Researcher: The target is a flavoprotein domain-containing protein from Actinomycetes, and the starting design is a 75-residue minibinder.

Target sequence: MGRSGGEAAGPVLGLVASAGGGVERWLRPGLALPLARAGWRLAITLTPTAARWLEPEAAALAALTDLPVRSTSRLPGEPKPHPVPDAFVFAPATLNSIAKLALGIGDNQALTVLAEALGRRAPMVVLAQVGPEQSRHPAYRGHLSVLREAGVRVVGGGPEEVLRELAEVAPFVAFDNGA

Starting binder: SEALDRKGQAVYDQAKQFLDERAKLLTKADYDLAFRIIKNAKRPDAEGNPDYSGLTVDQSVDKLKDLIQEIIDAN

The two are predicted to dock like this:
């Protein structure tokens, strides 16, 4: 009940990436491939910078999903490119992106999608890529509190921790919540 | 166009052959995943283009083989 895009098609995951160090190496093998293997239909949205960094990976990412890989906003009159995702992963999220999300600033497609997801209280895991000095910025804890109060799981390890946390908050596996 | 259709079919055929030669190395679920990957690669993008943005047949096939091999290598 409640999933758009058809019951037989499997659950949709909004996979959003910003340009954090290493994303060009681990996004596909560390997140996108394991998520596709778990049965997720990936609705991938990249920030403009992440799209540039991931250009050599574009074909491989596109092959992992039946949904388009996006980095730009729709033009007027274009159909919605993705069904409404059942859950979200934002990985990596920089200090800048975390602040914007917490403040409701949607100045690119990736942040717009995530802001809408927060409004719906969709299950969401955020992989924070924030250095020790950045984490001491006076506003950072407050931004994390906003996200956590909205139900977001914020983790700092790596893609494997994201996968573990996602399995806890969004166990969408073939109706097996008691199958 | 017919040239794009032939290119897409060539990529599909070669990747499918590679997959089927290794089918015994895969669970049914992983074979089905690999098959979906091959089919997704043939499907037109948002602009209707069936190839990987100017990649040759050989380059496209190589990328698909790499993905299939990753699935084989993963537990």
């Amino acid at each position: 009940m409640g999933r758009s895009g058809g019951e037989a098609a499997g659950p949709v995951l909004g996979l959003v990436a910003s340009a954090g160090g290493g994303v060009e190496r681990w996004l596909r093998p560390g997140l996108a491939l394991p998520l596709a293997r778990a049965g997720w239909r990936l609705a991938i949205t990249l920030t403009p910078t992440a799209a540039r960094w991931l250009e050599p990976e574009a074909a491989a990412l596109a092959a992992l999903t039946d949904l388009p890989v996006r980095s730009t906003s729709r033009l007027p009159g274009e159909p919605k490119p993705h069904p409404v995702p059942d859950a979200f992963v934002f990985a990596p999220a920089t200090l800048n992106s975390i602040a914007k999300l917490a403040l409701g600033i949607g100045d690119n497609q990736a942040l717009t999608v995530l802001a809408e997801a927060l409004g719906r209280r969709a299950p969401m895991v955020v992989l924070a890529q924030v250095g020790p000095e950045q984490s001491r910025h006076p506003a950072y804890r407050g931004h994390l509190s906003v996200l956590r109060e909205a139900g977001v799981r914020v983790v700092g390890g790596g893609p494997e921790e994201v996968l573990r946390e996602l399995a806890e908050v969004a166990p969408f596996v073939a109706f097996d919540n008691g199958a | 166009s017919e040239a794009l259709d032939r290119k897409g079919q060539a990529v599909y055929d070669q990747a499918k052959q590679f997959l089927d030669e290794r089918a015994k190395l895969l669970t049914k679920a992983d074979y089905d995943l690999a098959f979906r990957i091959i089919k997704n690669a043939k499907r037109p993008d948002a602009e209707g283009n069936p190839d990987y943005s100017g990649l040759t047949v050989d380059q496209s096939v190589d990328k698909l083989k790499d993905l299939i091999q990753e699935i084989i290598d993963a537990n």

Where does the binder sit?

Modeller: On a mostly helical site, where the target's Leu33, Leu64 and several alanines form a nonpolar patch bordered by Arg28, Arg37 and a loop carrying Thr65 and Asp66. All structures and outcomes here are computed, not measured, with each effect reflecting how a predicted interface is rated.

From the binder's second helix, Asp30 pairs with target Arg37, Leu33 and Ile37 cover the patch, and Asn40 and Arg43 hydrogen-bond to the target backbone. From its third helix, Leu67 and Ile71 add packing, while Glu70 pairs with target Arg28. Binder Tyr52, in a loop, rests on target Ala59.

Researcher: What does Leu4Asn do in the binder's first helix?

Modeller: Predicted binding is about the same. The pose shifts, but neither the nonpolar leucine nor the polar asparagine keeps a contact with the target. The starting design stays.

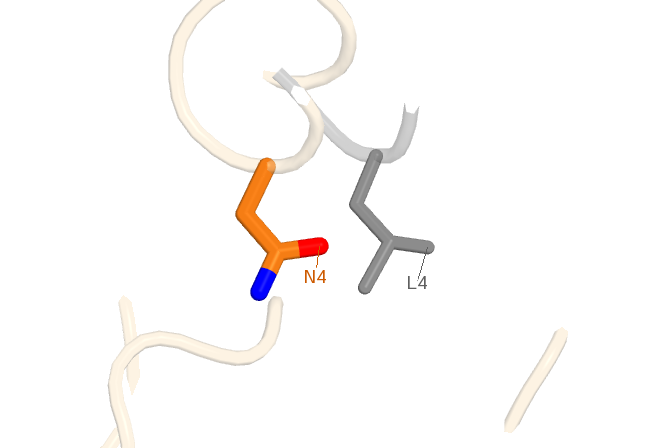
Leu4Asn, with the old side chain gray and the new one orange; target residues, blue in close-ups, are too distant to appear. Only one of the repeated predictions is pictured each time, with dashes for its possible hydrogen bonds; a bond that most other predictions lack is treated as absent in the text.

Researcher: And Glu70Asp, in the third helix?

Modeller: That design is a poorer predicted binder. Glu70 forms a salt bridge with target Arg28 and lies against target Leu33. Aspartate keeps the charge but is one methylene shorter, so reach may matter, although the variant's pose is too uncertain to confirm it. Glu70 stays.

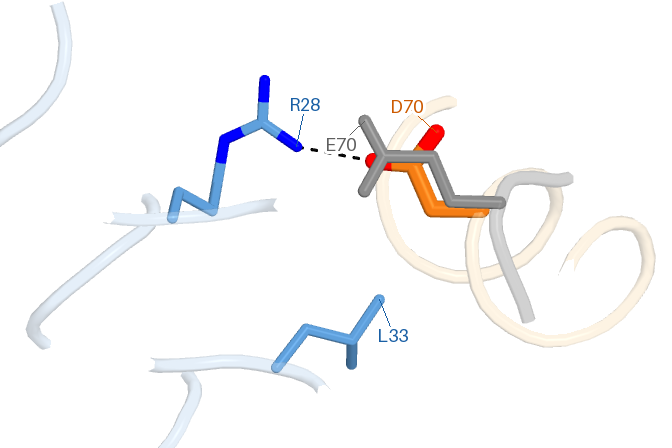
Glu70Asp beside target Arg28 and Leu33.

Researcher: What about Asp51Ala, in the loop between the second and third helices?

Modeller: It gives a better predicted binder. The aspartate has no lasting contact, whereas alanine settles against target Ala59. The pose shifts, and binder Ile37 loses its contact with target Ala63. A methyl group probably suits this nonpolar surface more than a carboxylate, which prefers water. This becomes the best design so far, and Ala51 is carried forward.

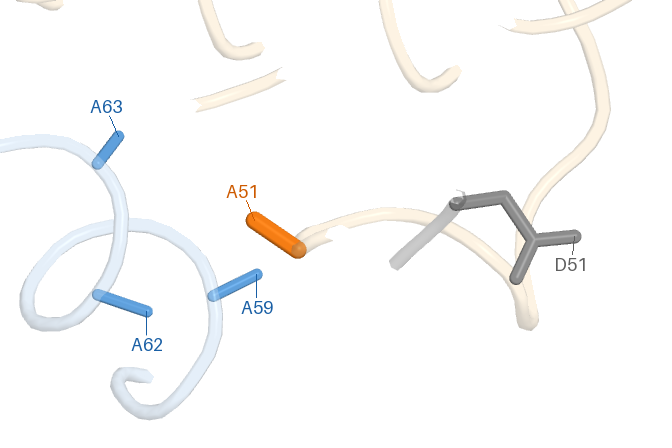
Asp51Ala near target Ala59, Ala62 and Ala63, with the old binder laid onto the new pose.

Researcher: On that background, how does Asp5Arg in the first helix fare?

Modeller: Predicted binding is essentially unchanged. The charge reverses, but neither side chain engages the target steadily. The replacement is not kept.

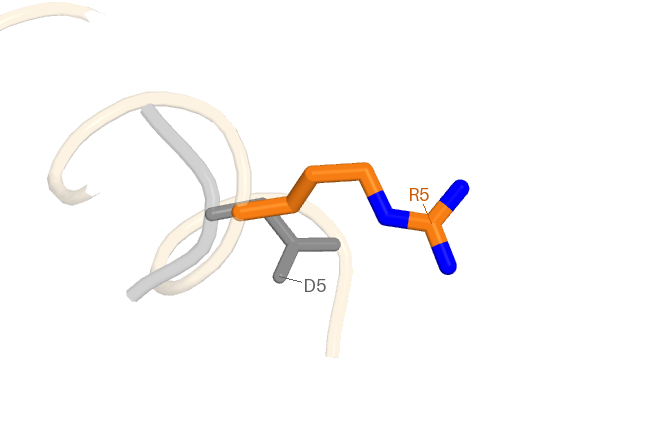
Asp5Arg, with no target residue near enough to draw.

Researcher: What happens with Asn40Ser in the second helix?

Modeller: The result is a poorer predicted binder. Asn40 fits against target Ala63 and Thr65 and hydrogen-bonds to the backbone of both. Serine keeps only the packing against Ala63, presumably because its hydroxyl cannot reach as far as the amide. Binder Ile37 regains target Ala63, but binder Ala51 loses target Ala59. Asn40 is retained.

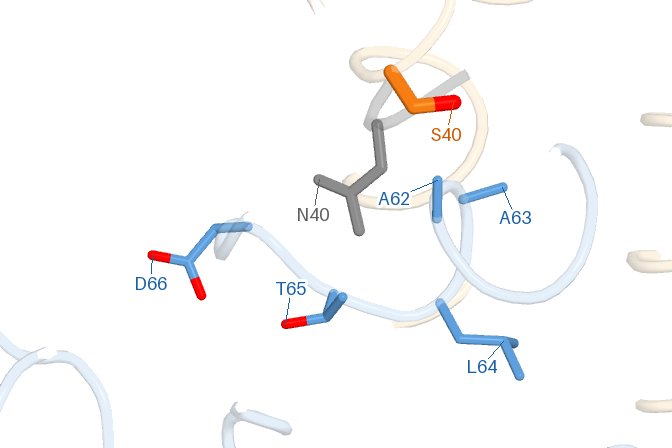
Asn40Ser with the target stretch from Ala62 to Asp66.

Researcher: And Ile71Phe in the third helix?

Modeller: It is a far poorer predicted binder than the best design so far. Both side chains touch target Leu33, but with phenylalanine the pose moves. Binder Asn40 loses its backbone hydrogen bonds to target Ala63 and Thr65, along with its packing against Ala63. The larger ring seems to push the binder out of alignment, so Ile71 stays.

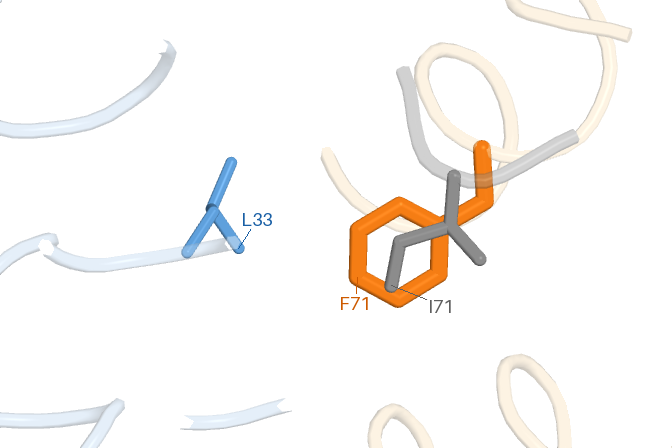
Ile71Phe next to target Leu33.

Researcher: How about Leu67Glu, one turn earlier?

Modeller: This makes a far poorer predicted binder and is dropped. Leu67 sits against target Ala60, while the glutamate variant cannot be placed reliably. The likely cause is the cost of burying a charge against a nonpolar surface.

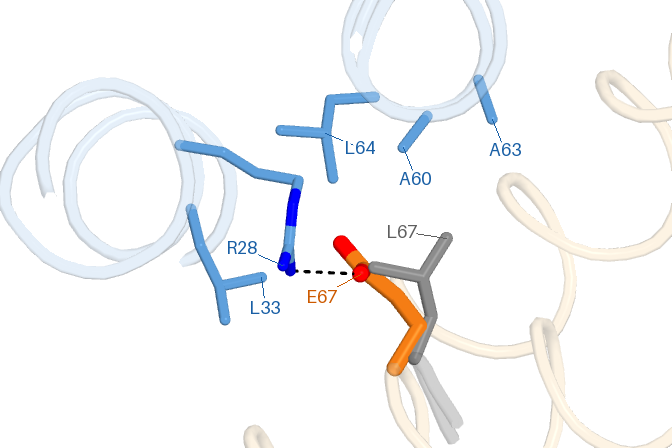
Leu67Glu among target Arg28, Leu33, Ala60, Ala63 and Leu64.

Researcher: What comes of Ile37Leu + Ala51Ile, in the second helix and the following loop?

Modeller: Together they yield a far poorer predicted binder. Beforehand, binder Ile37 meets target Leu64 and binder Ala51 meets target Ala59; afterwards there is no dependable pose. Leucine branches differently from isoleucine, and isoleucine is much bulkier than alanine. Either could spoil the fit, but their effects cannot be separated. Neither is kept.

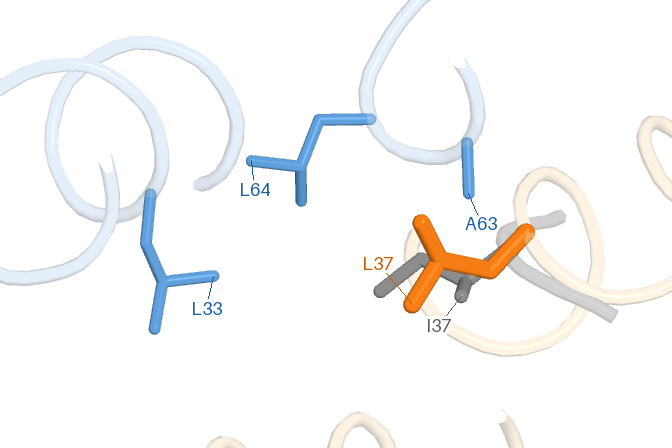
Ile37Leu with target Leu33, Ala63 and Leu64.

Researcher: And Asp30Tyr + Asn75Trp, in the second helix and at the binder's C-terminus?

Modeller: That design is a far poorer predicted binder and is set aside. Asp30 has a salt bridge to target Arg37, which binder Asn75 only grazes. With both aromatics present, the placement is uncertain. Losing the charge pair is a plausible cause, but the bulky tryptophan could also contribute.

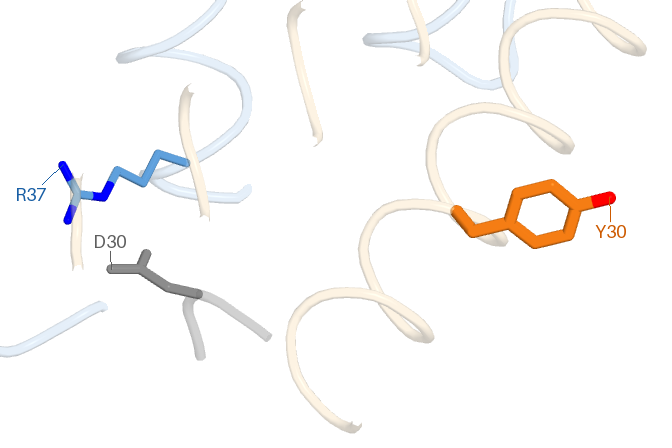
Asp30Tyr beside target Arg37, with the variant laid onto the earlier design's pose.

Researcher: What about Leu33Val + Glu70Gln, in the binder's second and third helices?

Modeller: The pair also gives a far poorer predicted binder. Binder Leu33 lies against target Ala36 and Arg37, and binder Glu70 pairs with target Arg28. Valine shortens the first side chain, and glutamine removes the charge from the second. Without a trustworthy pose, or either replacement alone, the blame cannot be assigned. Both original residues stay.

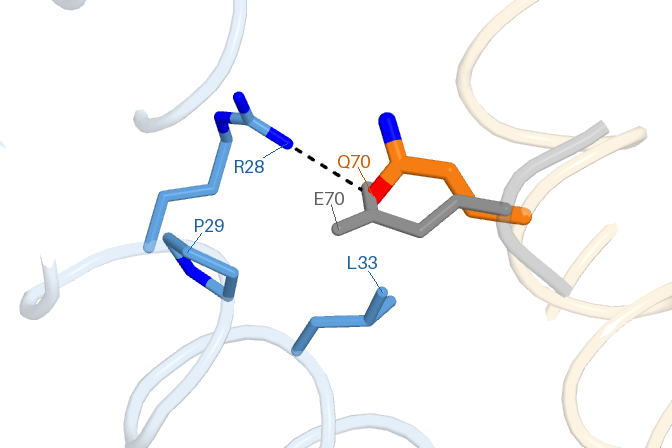
Glu70Gln near target Arg28, Pro29 and Leu33.

Researcher: Back in the second helix, what does Asn40Val do?

Modeller: It produces a poorer predicted binder. Like serine, valine touches target Ala63 but lacks the backbone hydrogen bonds. The pose shifts: binder Ile37 gains target Ala63 and binder Ala74 gains target Arg37, while binder Ala51 leaves target Ala59. Since a small polar residue and a nonpolar one both fall short, the amide's hydrogen bonds probably matter. Asn40 stays.

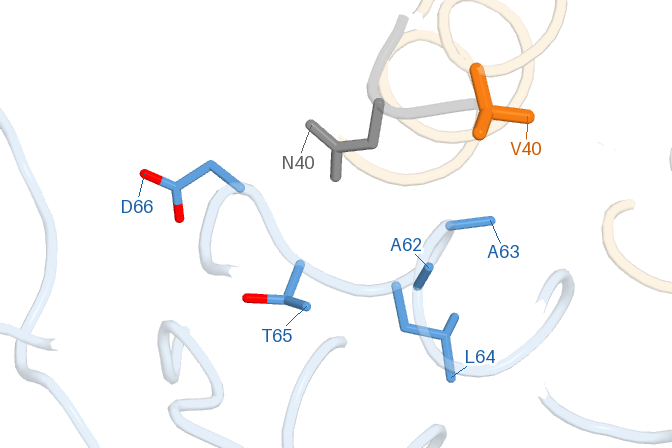
Asn40Val alongside target Ala62 through Asp66.

Researcher: How does Lys63Val in the third helix compare?

Modeller: It is a better predicted binder. The lysine has no stable contact, but valine nestles against target Ala59 and Ala60. Binder Ile37 also picks up target Ala63, binder Leu67 reaches target Leu64, and binder Asn75 hydrogen-bonds to target Arg37, though binder Tyr52 loses target Ala59. A compact nonpolar side chain appears to match these alanines better than a flexible, charged one. The best design so far now carries Ala51 and Val63.

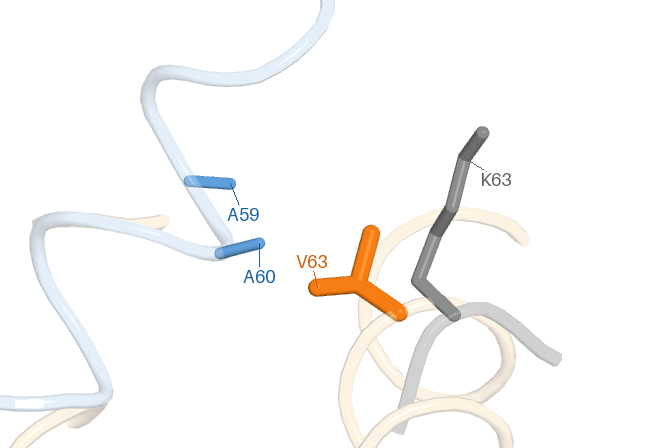
Lys63Val with target Ala59 and Ala60.

Researcher: And Gln14Glu in the first helix?

Modeller: The design is a comparable predicted binder. Neither the amide nor the acid makes a persistent target contact, so the added charge seems to matter little. Gln14 remains.

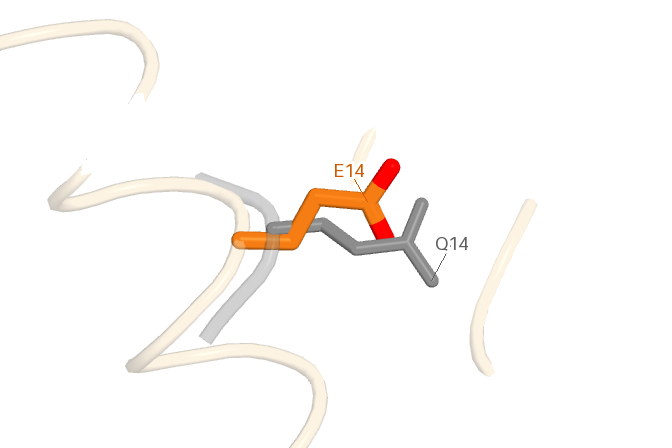
Gln14Glu, with no target residue within drawing distance.

Researcher: What about Ala46Glu in the second helix?

Modeller: Predicted binding stays about level. Alanine only brushes target Arg70, whereas glutamate forms a salt bridge with it. Meanwhile, binder Leu67 loses target Leu64. The gain and loss may cancel, or a charge pair at the rim may simply be worth little. The replacement is not carried forward.

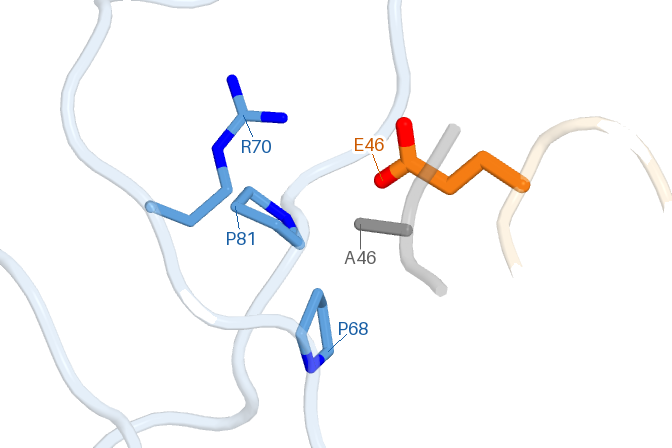
Ala46Glu near target Pro68, Arg70 and Pro81, with the old binder laid onto the new pose.

Researcher: What happens with Asp45Ile + Asp66Leu, in the binder's second and third helices?

Modeller: They make a better predicted binder, and both are kept. Neither aspartate holds a target contact, nor does Ile45, but Leu66 leans on target Arg28, whose long side chain offers nonpolar surface as well as charge. Binder Ala51 gains target Ala58, and binder Tyr52 returns to target Ala59 and hydrogen-bonds to its backbone. Binder Asn75 loses its hydrogen bond to target Arg37. The added packing may explain the gain, but neither replacement can be credited alone.

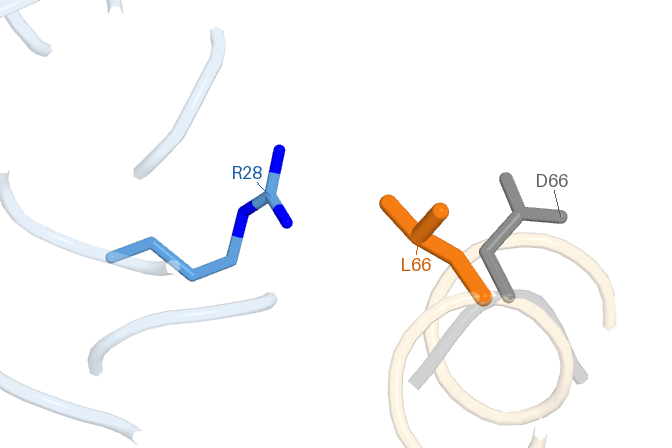
The binder's Asp66Leu beside target Arg28.

Researcher: Which design is best overall?

Modeller: The one with Asp45Ile + Asp51Ala + Lys63Val + Asp66Leu. It is a far better predicted binder than the start, with a confidently modelled interface.

Its sequence: SEALDRKGQAVYDQAKQFLDERAKLLTKADYDLAFRIIKNAKRPIAEGNPAYSGLTVDQSVDVLKLLIQEIIDAN

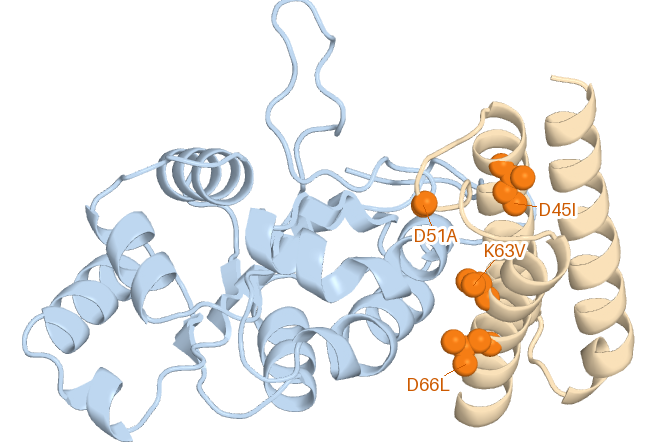
The final complex, with the target pale blue, the binder pale orange and the side chains that differ from the start as orange spheres.

Researcher: So what does this target want from a binder?

Modeller: The predictions favor a closely fitted aliphatic face, with binder Leu33, Ile37, Leu67 and Ile71 covering the target's leucines and alanines. Small nonpolar residues at binder positions 51 and 63 extend that face, alongside Tyr52, over target Ala58 to Ala60. Binder Leu66 may add to it against target Arg28.

Around this face, they favor binder Asp30 and Glu70 opposite target Arg37 and Arg28 respectively, with glutamate preferred over aspartate at position 70, and binder Asn40 hydrogen-bonding to the target backbone.

They disfavor an acid at binder position 67, a bulky ring at 71 and loss of the amide at 40. The paired replacements also suggest caution about reshaping the packing residues or removing the acids that face those arginines. The first-helix replacements and an extra salt bridge at the rim make little predicted difference.